# Designing a minibinder against the sulfate importer subunit CysA

A surface that mixes charged side chains, nonpolar patches and exposed backbone asks a binder to bury hydrocarbon without stranding polar groups. This site on CysA, the ATP-binding protein of a bacterial sulfate/thiosulfate importer, posed that problem for a 74-residue minibinder.

Target sequence: MLALKDITKRFHKGTVSEVLALDGVNLDIAEGDFITVIGSNGAGKSTTLNCVAGAFLPDHGAITLKGRDITSWPEHRRASHIGRVFQDPLMGSAASLSIEENLALADRRGRARRLVPGVKSRDRQRFQELLAEIGLGLENRLTDKVGLLSGGQRQSLTMVMATMVRPDILLLDEHTAALDPKTAAQVLELTERLVRDHGLTTLMVTHNMNQALRLGNRLIMMHQGRVILDIAGEEKSRFNVEDLLERFYTLKGEAFSSDKMLLV

Starting binder: MSEWEEYPLVDKESGSLVVAVYRNGEAYLVTYSSDGVKDEKLPSDLTKPDESQIKRLMKKYDLKDYDEVMEELQ

A model of the two together, with the target as the first chain:
Amino acid sequence: MLALKDITKRFHKGTVSEVLALDGVNLDIAEGDFITVIGSNGAGKSTTLNCVAGAFLPDHGAITLKGRDITSWPEHRRASHIGRVFQDPLMGSAASLSIEENLALADRRGRARRLVPGVKSRDRQRFQELLAEIGLGLENRLTDKVGLLSGGQRQSLTMVMATMVRPDILLLDEHTAALDPKTAAQVLELTERLVRDHGLTTLMVTHNMNQALRLGNRLIMMHQGRVILDIAGEEKSRFNVEDLLERFYTLKGEAFSSDKMLLV
Amino acid sequence: MSEWEEYPLVDKESGSLVVAVYRNGEAYLVTYSSDGVKDEKLPSDLTKPDESQIKRLMKKYDLKDYDEVMEELQ
């Protein structure tokens, strides 16, 4: 489905602020993989998602999607293949437009667009059915501006928008981190349901190691712009949070002193 | 009854998808990028989806026609 081969990226190249953000990222993603991504801040997690989305081009390496080289594709061309949900609920939708208007825009992803009628009565019924599955009553508020919704309601709407036209890849960047625990659990349940029901190939960045182990079929850990752990299926099921912490702690110790790693 | 029309565009500098949305005598640019979805209300002289105003819109905001860009990528 998606492959990253030797992806390398420096920011602020040639300045004192230069950062090697991705340092030879290799990742082969099979169709239907649900991958949780963990690592420290600055490990390259969100940078990897942004590189796949085309927010920037890599300095080296290649990205393939369904066997096509997309490495040099502009962001708008990649956007027709990618669903995204951001950490900040305010980033996922056009706040000045209604719920049904946002859904209509999302529904046209990947289609040739010209001057067309916006929302039809047939579309409204379909939108009501999609929203009713969320269980938040949004199906009764189609004409409300998205700006009136809570963060949890916006994230749930964004999840529907990102998945209603089946994307090739779904990118989730800590999409529940800004929500209270109860609402976050509801959005995660919706996430699991949508990924399962649509057979979505998914990358989910999370800081929560319990979520990373519980969700999906595959877990990767990033450190200093590299993939340092990649476990799936039965191998993943044998890991616990302590195992992840040990791997992460050992690598931080090795970065400062390898002798200290052996004493713990 | 409100008419709603969409005109797809691309930001020349960023490469982001931009959709001009026309509704009830108002118009908005909706930008989809790695920074999220942003919307901006257009000034009163750019609120109609006619060819002349769309051409001025593209020049003012440095935009290209989406279909033309997609044809170039084939």

Structures and outcomes were computed, not measured, with each change in binding reflecting how a prediction model rated that variant's interface. Every round mutated the binder from the baseline, the best design up to that point.

## Round 1: D39->R

Binder D39, on strand 4, lay against target A94 and hydrogen-bonded to S96 and the A95 backbone. Arginine was predicted to be very harmful. The variant had no reliable placement on the target, probably because a long cation could not replace a compact hydrogen-bond acceptor beside this loop.

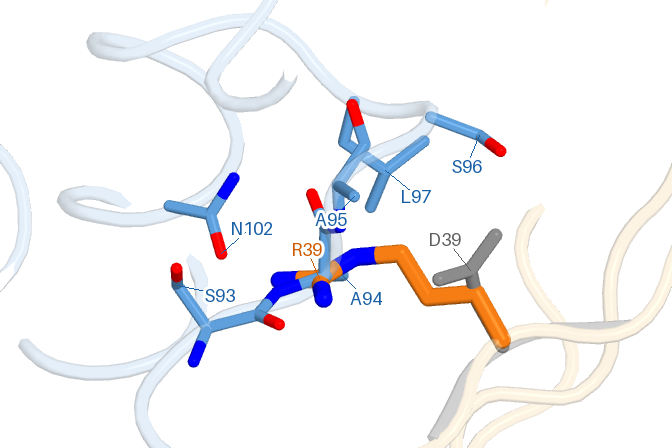
D39->R overlaid on the earlier design's pose near target A94, A95 and S96, with the old side chain gray, the new one orange and target residues blue. These views use one predicted model apiece and draw its polar contacts as dashes; only those that persist from model to model count as bonds in the text.

## Round 2: R23->E, V30->I, D39->Y, L73->Y

On the binder's sheet, R23 formed a salt bridge with target E101, V30 touched A94, and D39 held the A94–S96 loop. Helical L73 rested on target R77. Together the mutations scored far below the baseline, leaving no trustworthy pose. Losing D39 may have sufficed, though E23 could also have repelled target E101.

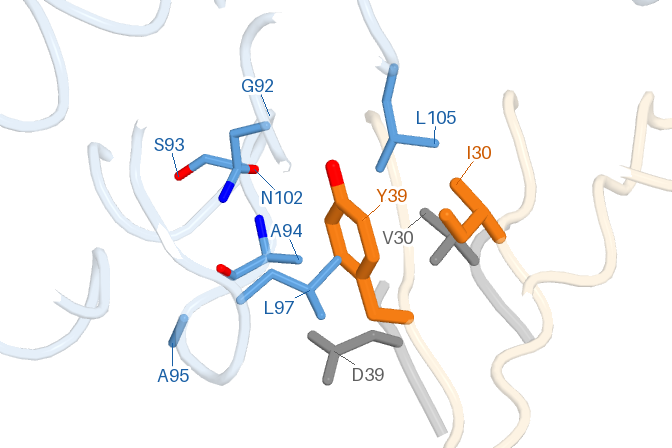
D39->Y and V30->I with target A94, A95, L97 and L105.

## Round 3: G15->D

Binder G15, on strand 2, hydrogen-bonded through its backbone to target H76. Aspartate brought a predicted gain and entered the baseline. It preserved those bonds and added packing against target P74, a plausible source of the benefit. Elsewhere, binder E5 reached target L115, while binder S34 left A55.

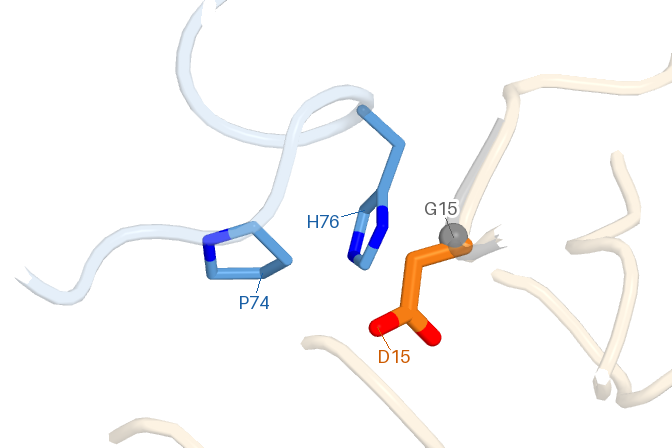
G15->D with target P74 and H76.

## Round 4: D39->P

This mutation again replaced the binder aspartate bonded to target A95 and S96. The predicted loss was large, and no dependable pose emerged. Proline lacks the carboxylate and may also have distorted strand 4.

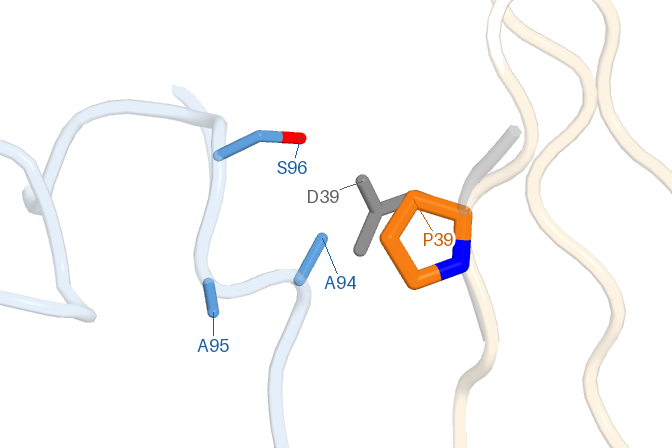
D39->P with target A94, A95 and S96.

## Round 5: E6->L, R23->A, V69->A, L73->S

Binder E6, on strand 1, touched target L105, formed salt bridges with R108 and R113, and paired with the L115 backbone. Binder R23 bridged to target E101, while on helix 2, V69 grazed target H76 and L73 met R77. The combination scored above the baseline and replaced it.

L6 kept the backbone bond and packed on target L105 and V116, while A23 hardly reached E101. A69 settled against target H76, and S73 touched P74 and made a backbone hydrogen bond to R77. Nonpolar packing and a closer-fitting helix may have outweighed the lost salt bridges, but no mutation was isolated.

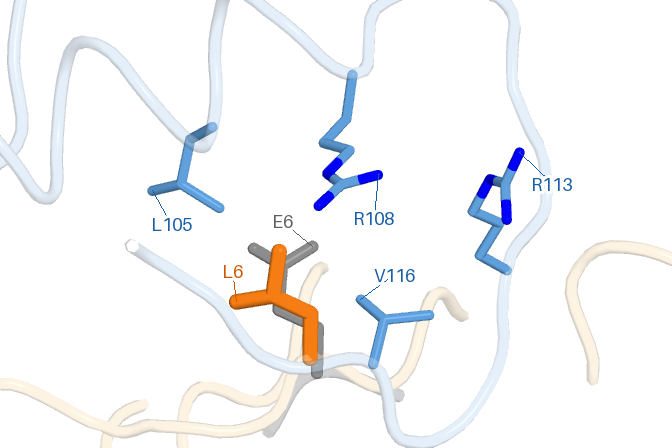
E6->L with target L105, R108, R113 and V116.

## Round 6: Y7->D, A69->Q

Binder Y7, on strand 1, packed against and hydrogen-bonded to target R114, and binder A69 touched H76. The pair was predicted to be very harmful. D7 met target R113 and bonded to the R114 backbone, while Q69 stayed on H76. Despite new contacts elsewhere, binder W4 lost its packing on target A104, L105 and G118, suggesting that strand 1 had shifted.

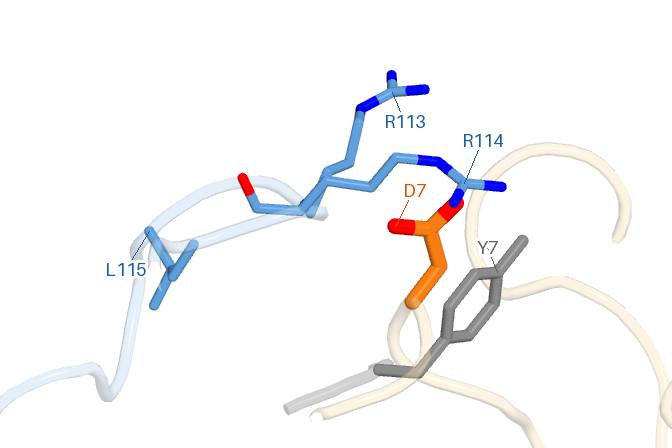
Y7->D with target R113, R114 and L115.

## Round 7: Y7->G, L17->P

Binder Y7 leaned on target R114, whereas L17, on strand 2, only brushed H76. This variant scored below the baseline. G7 made a backbone bond with target R114, and P17 packed on H76. Binder W4 lost the same contacts as in round 6, and binder E3 approached the like-charged target E101. The tyrosine may have helped position strand 1, although neither round changed it alone.

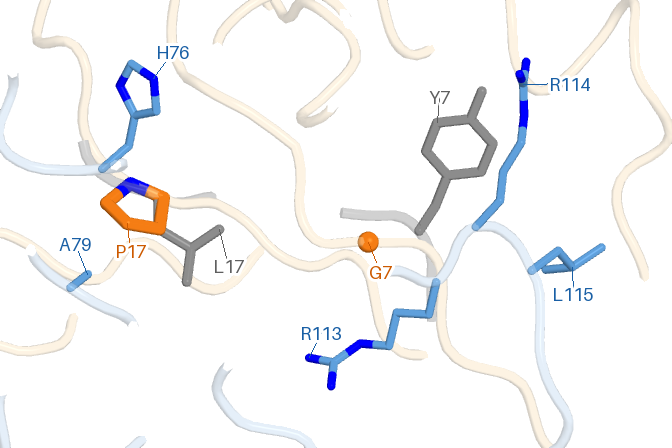
Y7->G and L17->P with target H76, R113, R114 and L115.

## Round 8: E5->T, V21->K, S34->Q, D39->S

Binder E5 touched target L115, and V21, on strand 2, touched L105. The binder's loop residue S34 hydrogen-bonded to target E75 and R84, and D39 bonded to A95 and S96. A large predicted loss followed.

T5 stayed on target L115, and K21 traded L105 for L97 and a salt bridge with E101. Q34 merely packed on target A55, while S39 kept a bond to S96 but none to the loop's backbone. The lost hydrogen bonds probably cost more than the salt bridge returned.

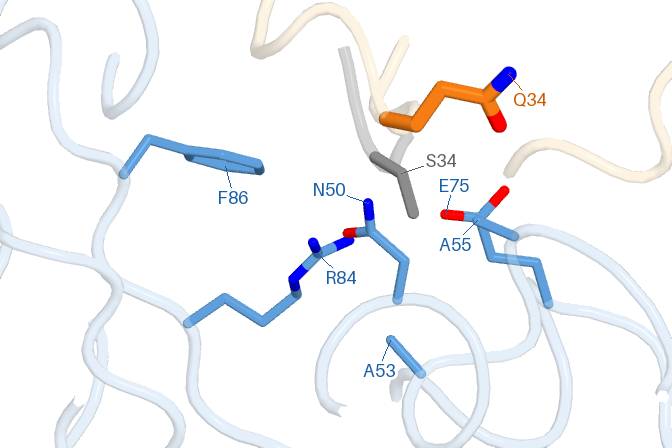
S34->Q with target A55, E75 and R84.

## Round 9: S2->A, V19->L, S34->N, M70->F

Binder S2 skimmed the target around V119, V19 on strand 2 packed on L105, S34 bonded to E75 and R84, and helical M70 met R77. The set was predicted to be harmful.

A2 remained peripheral and F70 stayed on target R77, but L19 scarcely touched L105. N34 added packing on target N50 and A55 and kept its R84 bond, yet held E75 only through a backbone bond. Binder A69 also left target H76. Several small misfits may have added up.

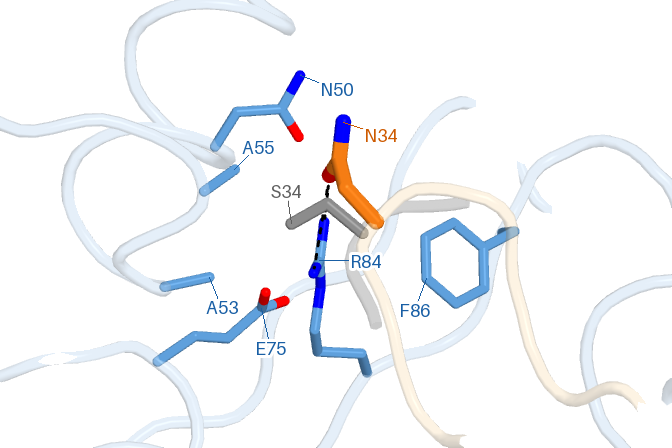
S34->N with target N50, A55, E75 and R84.

## Round 10: W4->Y, Y32->M

Binder W4, on strand 1, covered target E101, A104, L105, G118 and V119 and paired with the G118 backbone. Y32, on strand 3, just reached target L105. The mutations were predicted to be helpful, and both were carried forward.

Y4 retained target A104, V119 and the backbone bond, while M32 had no persistent target contact. Binder V21 gained target L97. Smaller side chains may have let the sheet settle, but the contacts do not clearly explain the gain.

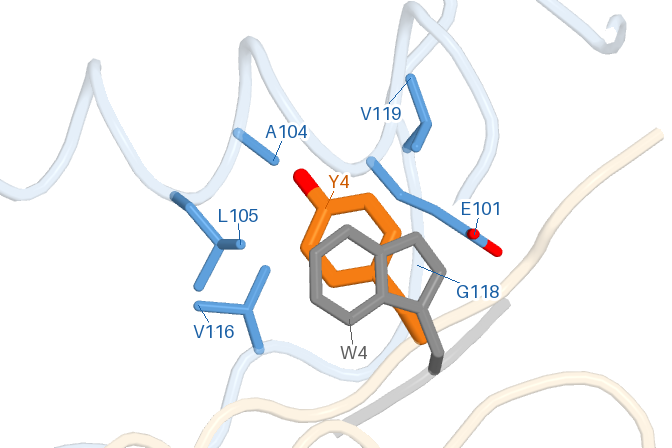
W4->Y with target A104, L105, G118 and V119.

## Round 11: S33->K

Binder S33 sat in a loop, in marginal contact with target E75 and F86. Lysine gave a predicted loss. It formed no salt bridge with target E75, and neighboring binder S34 exchanged its hydrogen bond to target R84 for a backbone one. The longer side chain may have disturbed the loop.

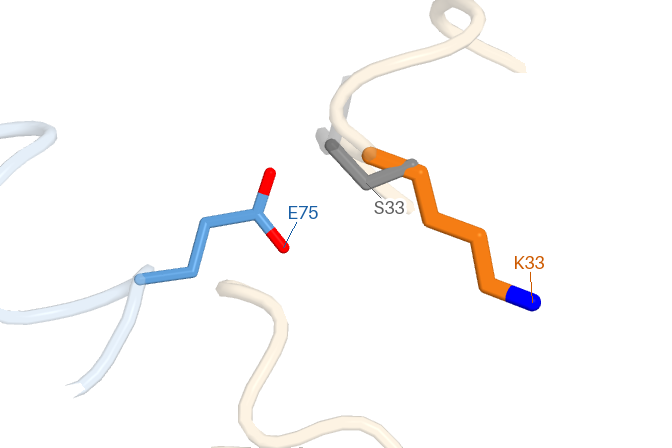
S33->K with target E75.

## Round 12: S2->A, E3->Y, A23->R, S33->R

All four binder positions were peripheral: E3 touched target G118, while S2 lay near V119, A23 near E101 and S33 near E75. The variant scored far below the baseline. With no credible pose, the cause remained unclear, though enlarging position 33 had already proved costly.

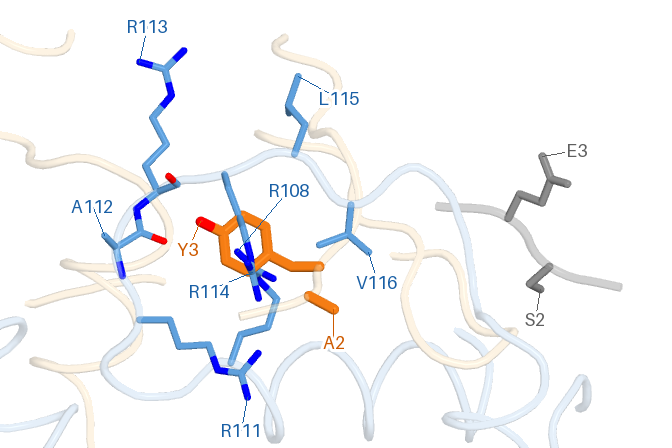
E3->Y and S2->A overlaid on the earlier design's pose, with target R108 and R111 through V116.

## Round 13: S33->Y

Binder S33, at the fringe of target E75 and F86, was changed alone again. Tyrosine was predicted to be very harmful. The ring gained no packing, and binder S34 lost its side-chain bonds to target E75 and R84, though a backbone bond to R84 appeared. As with lysine, bulk seemed to unsettle the neighboring serine.

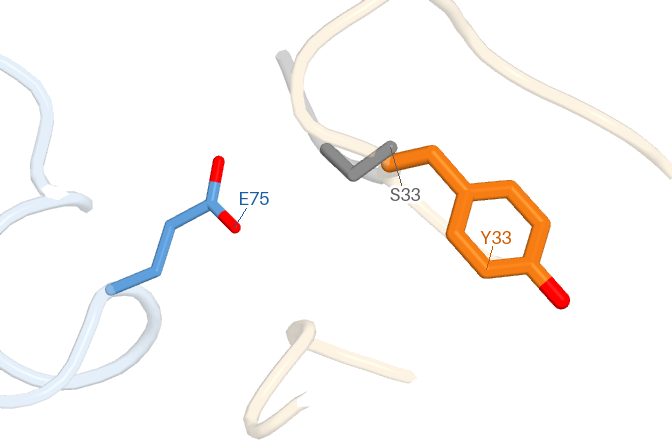
S33->Y with target E75.

## Round 14: D67->E

Binder D67, on helix 2, made only glancing contact with target A112 and R113. Glutamate was predicted to be harmless but no better, and the baseline stood. E67 packed on target A112 and binder Y66 on R111, contacts apparently too peripheral to matter.

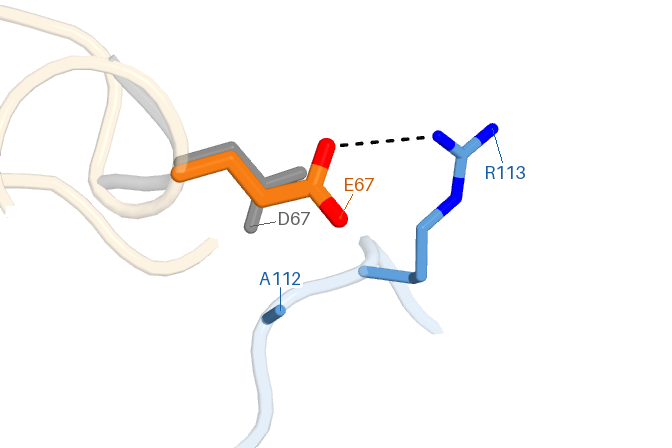
D67->E with target A112 and R113.

## Round 15: A23->P, V37->Q

Binder A23 barely met target E101. V37, on strand 4, paired with the target M91 backbone and packed on G92, S93 and A94. The pair produced a large predicted loss.

P23 touched target E101. Q37 kept the pairing and bonded to the G92 backbone but lost A94, and binder D39 lost its bond to the S96 backbone. Either glutamine loosening strand 4 or proline straining strand 2 could have been responsible.

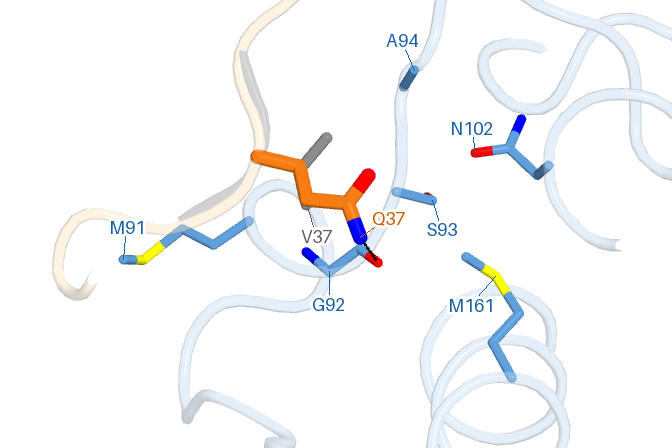
V37->Q with target M91, G92, S93 and A94.

## What the predictions favor

The best design came from round 10 and carried W4->Y, E6->L, G15->D, R23->A, Y32->M, V69->A and L73->S. It scored far above the start, with a confidently predicted interface.

Final binder: MSEYELYPLVDKESDSLVVAVYANGEAYLVTMSSDGVKDEKLPSDLTKPDESQIKRLMKKYDLKDYDEAMEESQ

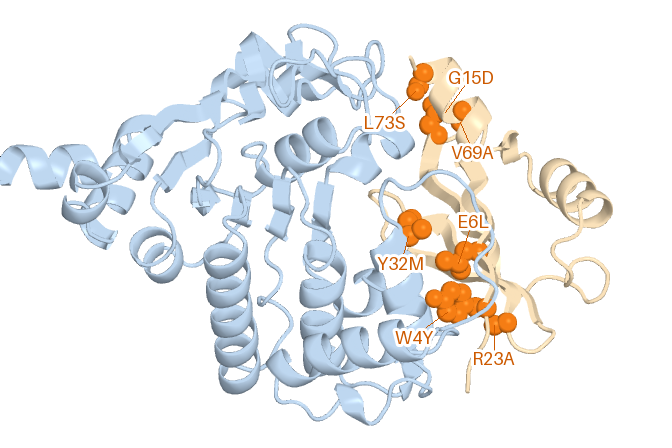
The final complex, with the target pale blue, the binder pale orange and side chains that differ from the start as orange spheres.

The predictions favor short polar side chains at the target's loops. Binder D39 bonded to target A95 and S96, and every variant replacing it lost heavily. Binder S34 linked target E75 and R84, apparently helped by a small neighbor at 33. Binder D15 added packing on target P74 while keeping its backbone bonds to H76.

Around target A94, L97, A104 and L105, the favored design used nonpolar packing from binder L6 and valines 19, 21, 30 and 37, with V37 also pairing with the M91 backbone. Aromatics at binder 4 and 7 lay along the target's L115–V119 loop, and small residues at 69 and 73 suited P74–R77. Much of this support came from combined mutations.

The predictions argue against replacing D39 or enlarging 33 and, less directly, against strand prolines, longer residues at 34 and removing Y7. Salt bridges from binder 6 and 23 appeared dispensable, and no variant that added one elsewhere came out ahead.